Shaping an antibody against the mRNA interferase RelE/StbE

Our target is the bacterial mRNA interferase RelE/StbE: MPFEILYHPDVKLYDLQNIDKKTREKIKNVIEKRLRVAPQHYGKPLRKTLKGYWKLRVGDYRVVFKISGDEIWILGIIHRKDVY

Our starting binder is an antibody Fv: VH: QVQLVQSGAEVKKPGASVKVSCKASGYTFTRFVIHWVRQAPGQGLEWMGTILPKNGITNYAQKFQGRVSMTRDTSTSTVYMELSSLRYEDTAVYYCARGNVFREGEPTFPLRRVLAYWGQGTLVTVSS VL: QSVLTQPASVSGSPGQSITISCTGTSSNIGRYNFVSWYQQHPGKAPKLMIYEVSERPSGVSSRFSGSKSGNTASLTISGLQAEDEADYYCFSYADNNPYVFGGGTKLTVL

Backbone model:
Amino acid sequence: MPFEILYHPDVKLYDLQNIDKKTREKIKNVIEKRLRVAPQHYGKPLRKTLKGYWKLRVGDYRVVFKISGDEIWILGIIHRKDVY
Amino acid sequence: QVQLVQSGAEVKKPGASVKVSCKASGYTFTRFVIHWVRQAPGQGLEWMGTILPKNGITNYAQKFQGRVSMTRDTSTSTVYMELSSLRYEDTAVYYCARGNVFREGEPTFPLRRVLAYWGQGTLVTVSS
Amino acid sequence: QSVLTQPASVSGSPGQSITISCTGTSSNIGRYNFVSWYQQHPGKAPKLMIYEVSERPSGVSSRFSGSKSGNTASLTISGLQAEDEADYYCFSYADNNPYVFGGGTKLTVL
């Protein structure tokens, strides 16, 4: 079934303010093209305390998402230098 | 153990400012959002705003825009909330709270709005 | 003022189950599955009871459960005990502010 991509409001509040417009557009395009069709193919599941969450690598960014029925919730867009 | 310890009670006159501190320990300070929530006597909880200590990004409730300032000092793992032009109705207990249910590590981003760890509260009394 | 409407009070007897509602709109509760619930005893800081509609944090009794239907989230407390007497707040997104608490519900155990 096709997935609906939903952006958690916290992404706008905390993540996007530090990402330039061109990079935001590139990340959005990758999310929309890959996750809507095949989230489990392009994403990697997180484990342990992060079980049930997924990540997608987009250049220097990590996109954290959750699959809920027919919906994919984008929960964070974090630069890899800020993850550790 | 995640711990948030707030500064002591304050008594202020109308028109003054107050600055409440919230010192964090037991986790990586810079990676977790801190919320500020107040509660006037006999009233409900009121969300005031957030700060992300990593980069200082703040988000304020519309009601407090122009009167509230949230800052942090990463060297002391402390956040501050300053409320200016105080009125009698600003009398309240002011809480800091850390987002996310996880005690350590990842993920800091999925559950930022989940106020899992709370400071003890700071009573601010505005009186003549 | 709050876009999230809770009843002002509910009551129940020890051993009974009660439900506290939190009603928003299709643009907040109806859209997002990220409602959280907080318990507050007099003079104490709030305590997280439920997050993401129905998830229970470690250390919270299984007597507490959460659900959502349409624009209404619900907190259910089964096997009521005297220590459950407290104020309960829902918390979620709002259009004009990023977040908002419901007005709160006083639970009385009779």
């Amino acid at each position: 079934m096709p997935f609906e991509i939903l952006y958690h409001p916290d992404v706008k509040l905390y993540d996007l303010q530090n990402i330039d417009k061109k990079t935001r557009e590139k990340i959005k395009n990758v999310i929309e093209k890959r996750l809507r069709v095949a989230p489990q193919h392009y994403g990697k599941p997180l484990r342990k305390t992060l079980k049930g969450y997924w990540k997608l690598r987009v250049g220097d960014y990590r996109v954290v998402f959750k699959i809920s029925g027919d919906e994919i919730w984008i929960l964070g867009i974090i630069h890899r230098k800020d993850v550790y | 153990q995640v711990q948030l310890v707030q500064s002591g009670a304050e008594v202020k006159k109308p028109g003054a400012s107050v600055k409440v501190s919230c010192k964090a320990s037991g986790y990586t300070f810079t990676r977790f959002v801190i919320h500020w929530v107040r509660q006037a006597p006999g009233q409900g909880l009121e969300w005031m705003g957030t700060i992300l200590p990593k980069n200082g990004i703040t988000n304020y409730a519309q009601k407090f825009q122009g009167r509230v300032s949230m800052t942090r000092d990463t060297s002391t793992s402390t956040v501050y909330m300053e409320l200016s032009s105080l009125r009698y109705e600003d009398t309240a207990v002011y809480y800091c709270a850390r987002g996310n249910v996880f005690r350590e590590g990842e993920p800091t981003f999925p559950l930022r709005r989940v106020l899992a760890y709370w400071g003890q509260g700071t009573l601010v009394t505005v009186s003549s | 003022q709050s876009v999230l409407t809770q009843p002002a009070s509910v009551s129940g007897s020890p051993g009974q189950s009660i439900t506290i509602s939190c009603t928003g709109t299709s643009s907040n509760i109806g859209r997002y599955n990220f409602v959280s619930w907080y318990q507050q005893h007099p003079g104490k800081a709030p305590k997280l009871m439920i997050y993401e509609v129905s998830e229970r944090p470690s250390g919270v009794s299984s007597r507490f459960s959460g659900s959502k239907s349409g624009n209404t989230a619900s907190l259910t407390i089964s096997g009521l005990q005297a220590e459950d007497e407290a104020d309960y707040y829902c918390f979620s997104y709002a259009d004009n502010n990023p977040y908002v608490f419901g007005g709160g519900t006083k639970l009385t155990v009779l």

The starting site includes the target's loop residue His8, a helical stretch from Pro9 to Gln17, strand residues Tyr53, Val64, Trp73, Leu75 and Ile78, and the tail, Asp82 to Tyr84. Numbering is sequential along each chain, and residues without a chain label are the target's. Every structure and binding change here is a computational prediction, unconfirmed by measurement. We compare each variant with the reference, the best design so far.

The first variant combines heavy-chain F102W and P107D with light-chain Y93F and Y99R, and its predicted binding is on par with the reference. Heavy-chain Asp107 trades packing on Leu50 for a salt bridge to Lys55, and light-chain Arg99 pairs with Asp10. But the pose shifts and hydrogen bonds to Tyr14 and the target's backbone disappear, so gains and losses may cancel. We keep the starting design.

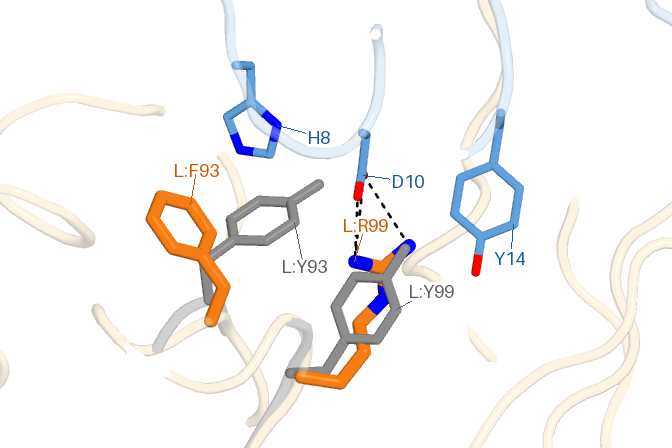
Light-chain Y99R and Y93F near target His8, Asp10 and Tyr14, with the old binder laid onto the new pose, old side chains gray, new ones orange and target residues blue. The close-ups each come from a single predicted structure, whose polar contacts are dashed; a bond that most other predictions lack is treated as absent in the text.

If we introduce heavy-chain I57L and light-chain F34Y, binding is predicted to weaken. Heavy-chain Leu57 adds Tyr14 to its Gln17 contact, but light-chain Tyr34 keeps only His8, losing Trp73 and Leu75. Perhaps a hydroxyl suits that hydrophobic patch poorly. The reference stays.

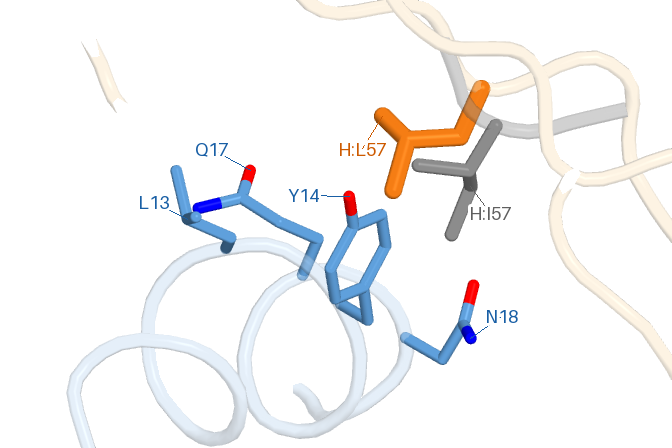
Heavy-chain I57L beside target Leu13, Tyr14, Gln17 and Asn18.

Introducing heavy-chain F109Y and R112Y, both in CDR-H3, raises predicted affinity. The ring at 109 moves from Val64 and Ile78 to lie across Leu50, Tyr53, Val64 and Leu75. At 112, tyrosine exchanges a salt bridge with Asp15 for a hydrogen bond, while packing on Asp10, Tyr14 and Asp15. Broader packing plausibly explains the gain, and this pair enters the reference.

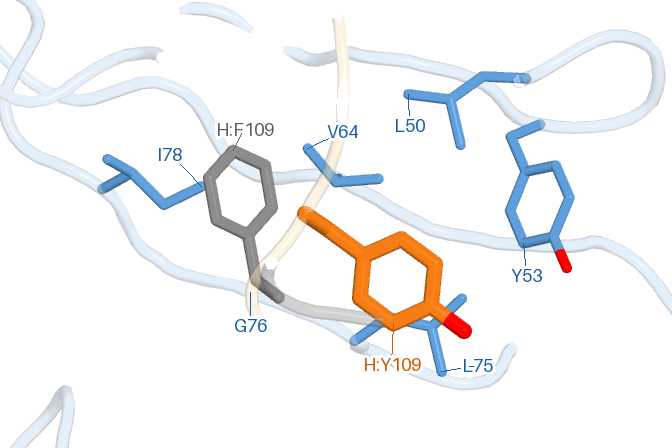
Heavy-chain F109Y among target Leu50, Tyr53, Val64, Leu75 and Ile78.

For the variant with heavy-chain P110V and light-chain R31F, computed binding is weaker than the reference's. Light-chain Phe31 gives up Leu6 and reaches Lys66 and Ser68, but heavy-chain Val110 only grazes Ile78, where proline packed. The pose shifts, pulling heavy-chain Tyr109 off Tyr53 and Leu75. We drop both mutations.

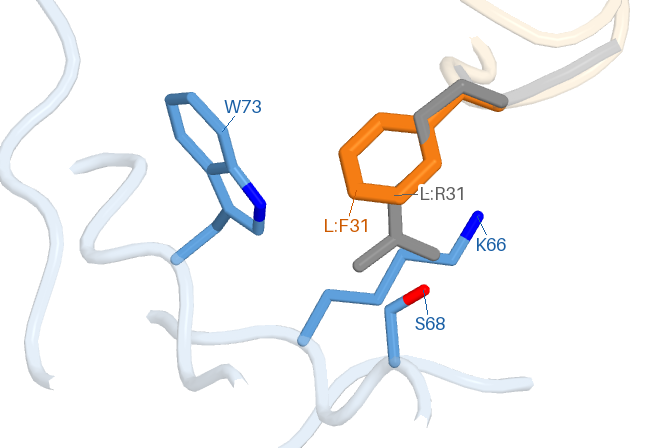
Light-chain R31F near target Lys66, Ser68 and Trp73, with the old binder laid onto the new pose.

If heavy-chain T108H goes in with light-chain Y32F, Y93L and Y99V, we expect binding to weaken. Heavy-chain His108 finds Leu46 and Leu50 in a shifted pose. However, the departing light-chain tyrosines take with them packing on Pro9 and hydrogen bonds to His8, Asp10 and Tyr14, which probably outweighs that gain. The reference holds.

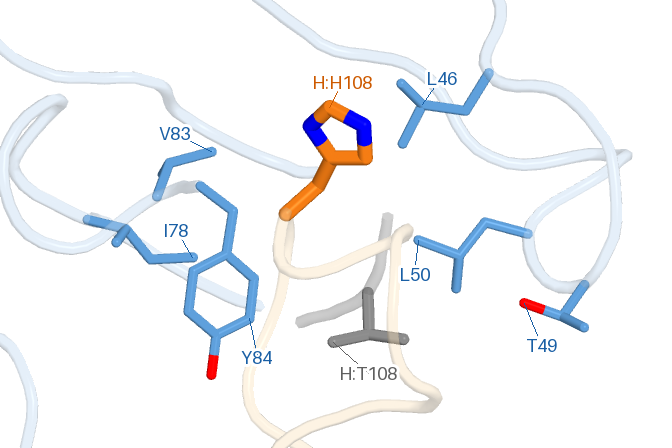
Heavy-chain T108H near target Leu46, Thr49 and Leu50.

Introducing heavy-chain Y109V and Y112V with light-chain Y93Q and P98L sharply lowers predicted affinity. No reliable pose emerges, so we cannot read new contacts. The replaced tyrosines covered the strands and the His8 to Asp15 stretch, and losing them together may leave too little support. We discard this variant.

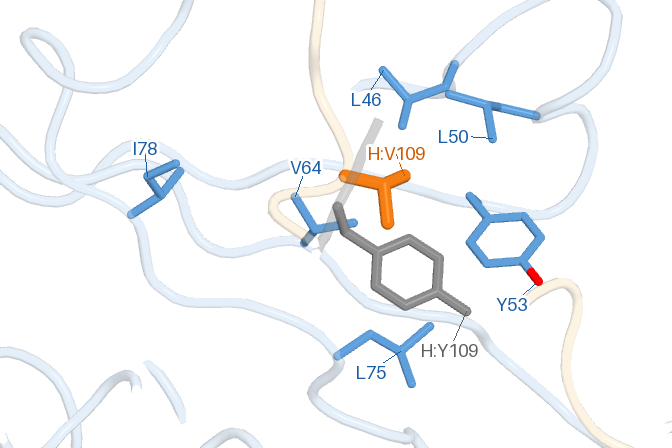
Heavy-chain Y109V with target Leu50, Tyr53, Val64 and Leu75.

Next is the variant with heavy-chain V33T and light-chain Y99W, whose modelled binding is weaker. Heavy-chain Thr33 loses valine's packing on Tyr14. Light-chain Trp99 merely brushes Asp10, where tyrosine hydrogen-bonded to both Asp10 and Tyr14, and the pose shifts. A larger ring apparently does not guarantee more contact. The reference is unchanged.

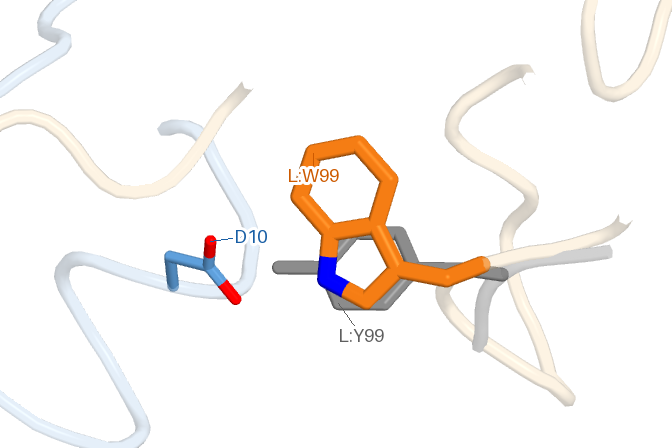
Light-chain Y99W beside target Asp10, with the old binder laid onto the new pose.

If we make heavy-chain L52H, P107E, L111F and R113W, binding is predicted to improve. On that chain, Glu107 replaces a glancing proline, forming salt bridges with Lys55 and Arg62 and a hydrogen bond to Tyr84. His52 newly packs on Tyr14, Trp113 trades arginine's polar contacts for packing across His8 and Leu75, and position 111 still makes no lasting contact. The pose shifts too, with heavy-chain Phe102 now covering the strand patch. We cannot divide the credit, and all four join the reference.

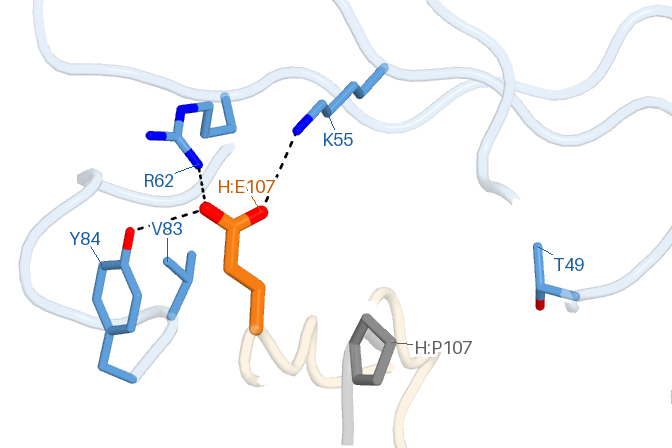
Heavy-chain P107E among target Lys55, Arg62, Val83 and Tyr84.

Introducing heavy-chain K54L and T108L lowers predicted affinity. Position 54 swaps its Asp82 salt bridge for packing on Asn18, while 108 keeps its backbone hydrogen bond to Val83. Light-chain Glu52 also loses its bond to Tyr53. The contacts do not single out a cause, and we keep neither mutation.

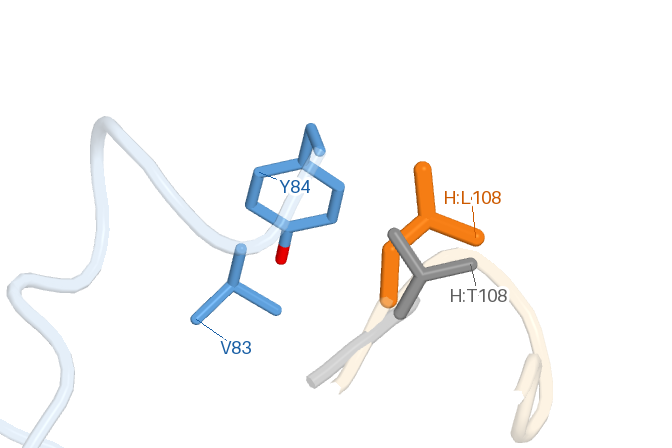
Heavy-chain T108L beside target Val83 and Tyr84.

The variant with light-chain F34N and Y93N has far weaker computed binding than the reference. Light-chain Asn34 hardly reaches His8, where phenylalanine also covered Trp73 and Leu75. Light-chain Asn93 gains a hydrogen bond to His8 but loses Pro9. Small polar groups seem a poor substitute for these rings, and the reference stands.

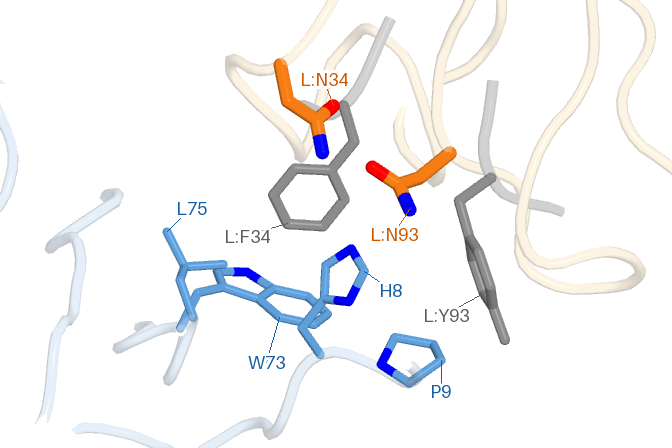
Light-chain F34N and Y93N near target His8, Pro9, Trp73 and Leu75.

If light-chain R31T and F34V are introduced, binding is expected to weaken greatly. There is no trustworthy pose. The arginine only skimmed Leu6 and Trp73, so I suspect the loss of the ring spanning His8, Trp73 and Leu75, although the pair cannot prove it. We set both aside.

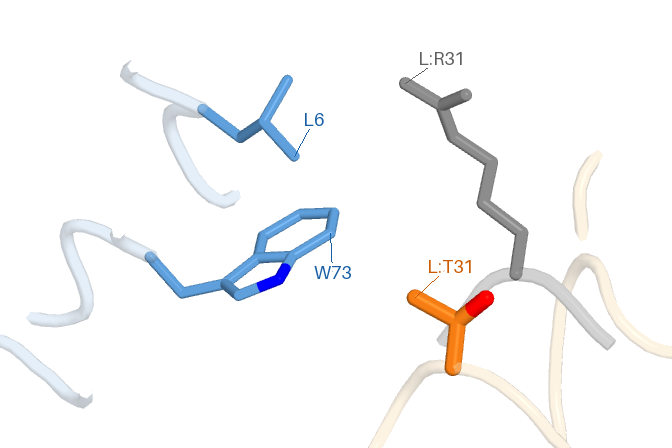
Light-chain R31T with target Leu6 and Trp73.

Introducing heavy-chain E107W and Y112E with light-chain Y32V and Y99N lowers predicted affinity steeply. Again the pose is uncertain. These mutations remove the charge partner of Lys55 and Arg62, strip rings from Trp73 and Asp10, and put an acid where Asp10 and Asp15 could repel it. None is kept.

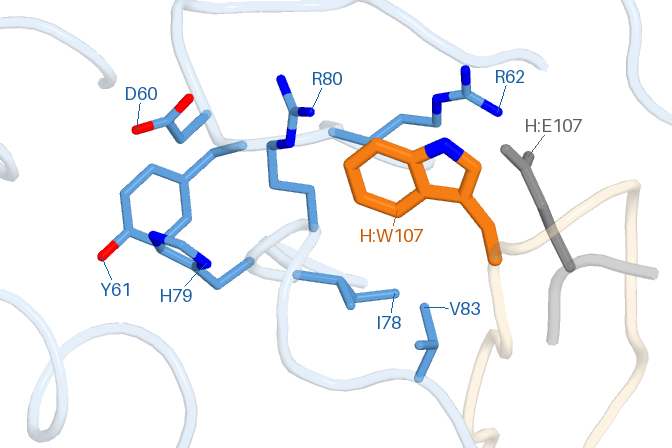
Heavy-chain E107W with target Arg62, Ile78 and Val83.

For the variant with heavy-chain K54S, F102M and Y112T and light-chain Y93I, modelled binding is far weaker. On the heavy chain, Ser54 loses the Asp82 salt bridge, Met102 keeps Leu50 but leaves Tyr53, Val64 and Leu75, and Thr112 offers only a hydrogen bond to Asp10. Light-chain Ile93 loses Pro9. Lost aromatic packing is a likely cause, and the reference remains.

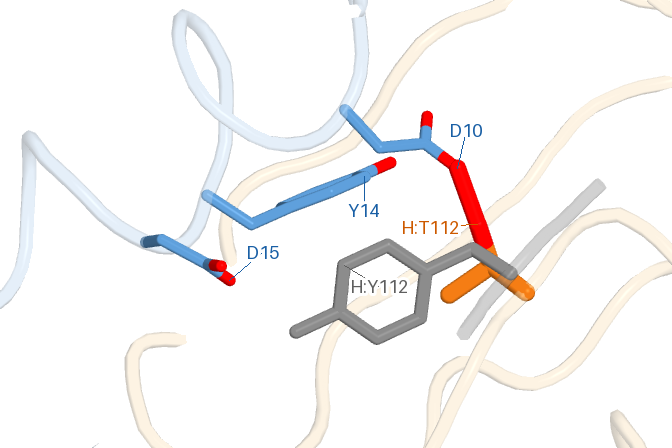
Heavy-chain Y112T near target Asp10, Tyr14 and Asp15.

If we introduce heavy-chain K54V and Y109L, predicted binding stays about the same. As the pose shifts, heavy-chain Leu109 packs on Leu50, Tyr53 and Val64, giving up tyrosine's hydrogen bond to Arg62. Position 54 loses its Asp82 salt bridge, but heavy-chain Arg31 forms one, which may compensate. We keep the reference.

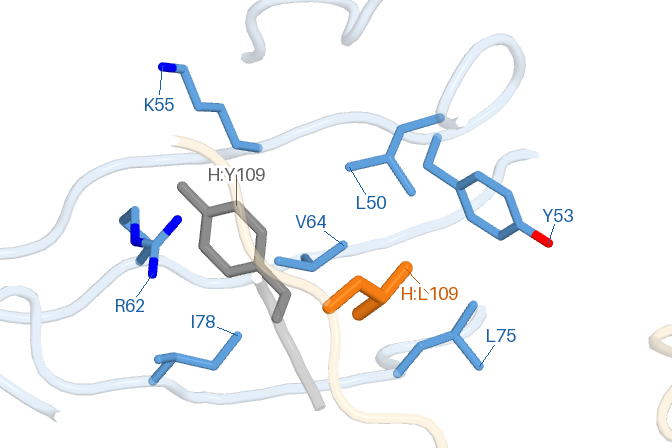
Heavy-chain Y109L among target Leu50, Tyr53, Arg62 and Val64.

Introducing heavy-chain N55L and light-chain N33E raises predicted affinity. Heavy-chain Leu55 packs on Asn18, replacing a hydrogen bond. Light-chain Glu33 sits at the rim, like the asparagine before it, just brushing Ser68 and now Lys66. Better packing or a loose charge attraction could help, but these small changes do not clearly explain the gain. Both are carried forward.

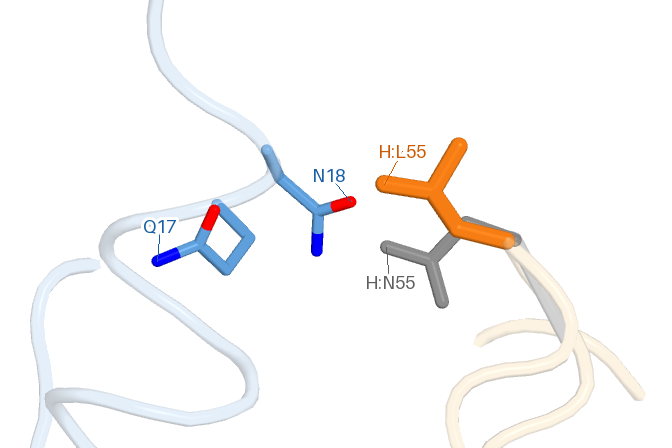
Heavy-chain N55L beside target Gln17 and Asn18.

That gives our best design, with a confidently modelled interface and far stronger predicted binding than the start. It carries heavy-chain L52H, N55L, P107E, F109Y, L111F, R112Y and R113W, and light-chain N33E: VH: QVQLVQSGAEVKKPGASVKVSCKASGYTFTRFVIHWVRQAPGQGLEWMGTIHPKLGITNYAQKFQGRVSMTRDTSTSTVYMELSSLRYEDTAVYYCARGNVFREGEETYPFYWVLAYWGQGTLVTVSS VL: QSVLTQPASVSGSPGQSITISCTGTSSNIGRYEFVSWYQQHPGKAPKLMIYEVSERPSGVSSRFSGSKSGNTASLTISGLQAEDEADYYCFSYADNNPYVFGGGTKLTVL

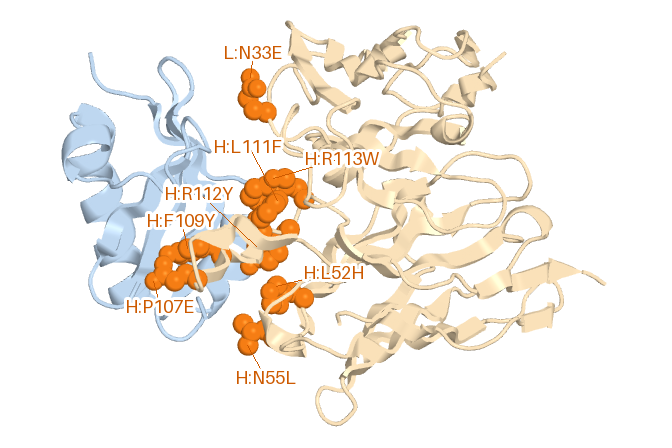
The whole final complex, with the target pale blue, the binder pale orange and side chains that differ from the start as orange spheres.

So what does this target want? Remembering that mutations always came in groups, the predictions favor aromatic cover over His8 and the hydrophobic strands: light-chain Phe34 and heavy-chain Trp113 at His8 and Leu75, light-chain Tyr32 and Tyr93 around Pro9, and heavy-chain Phe102 across Tyr53, Val64 and Leu75. Heavy-chain 109 appears to suit a sizeable hydrophobic side chain, whether tyrosine or leucine.

Along the helix, they favor side chains that both pack and donate hydrogen bonds, heavy-chain Tyr112 at Asp15 and light-chain Tyr99 at Asp10, although arginine at the latter position was tolerated in one combination. Heavy-chain Val33, His52 and Ile57 surround Tyr14, and heavy-chain Leu55 covers Asn18. Near Lys55 and Tyr84, they favor an acid, heavy-chain Glu107.

They disfavor replacing light-chain Phe34, even with tyrosine, putting small or acidic residues at heavy-chain 112, and removing several interface rings at once. On this surface, an extra hydrogen bond seems unlikely to repay the loss of a well-packed ring.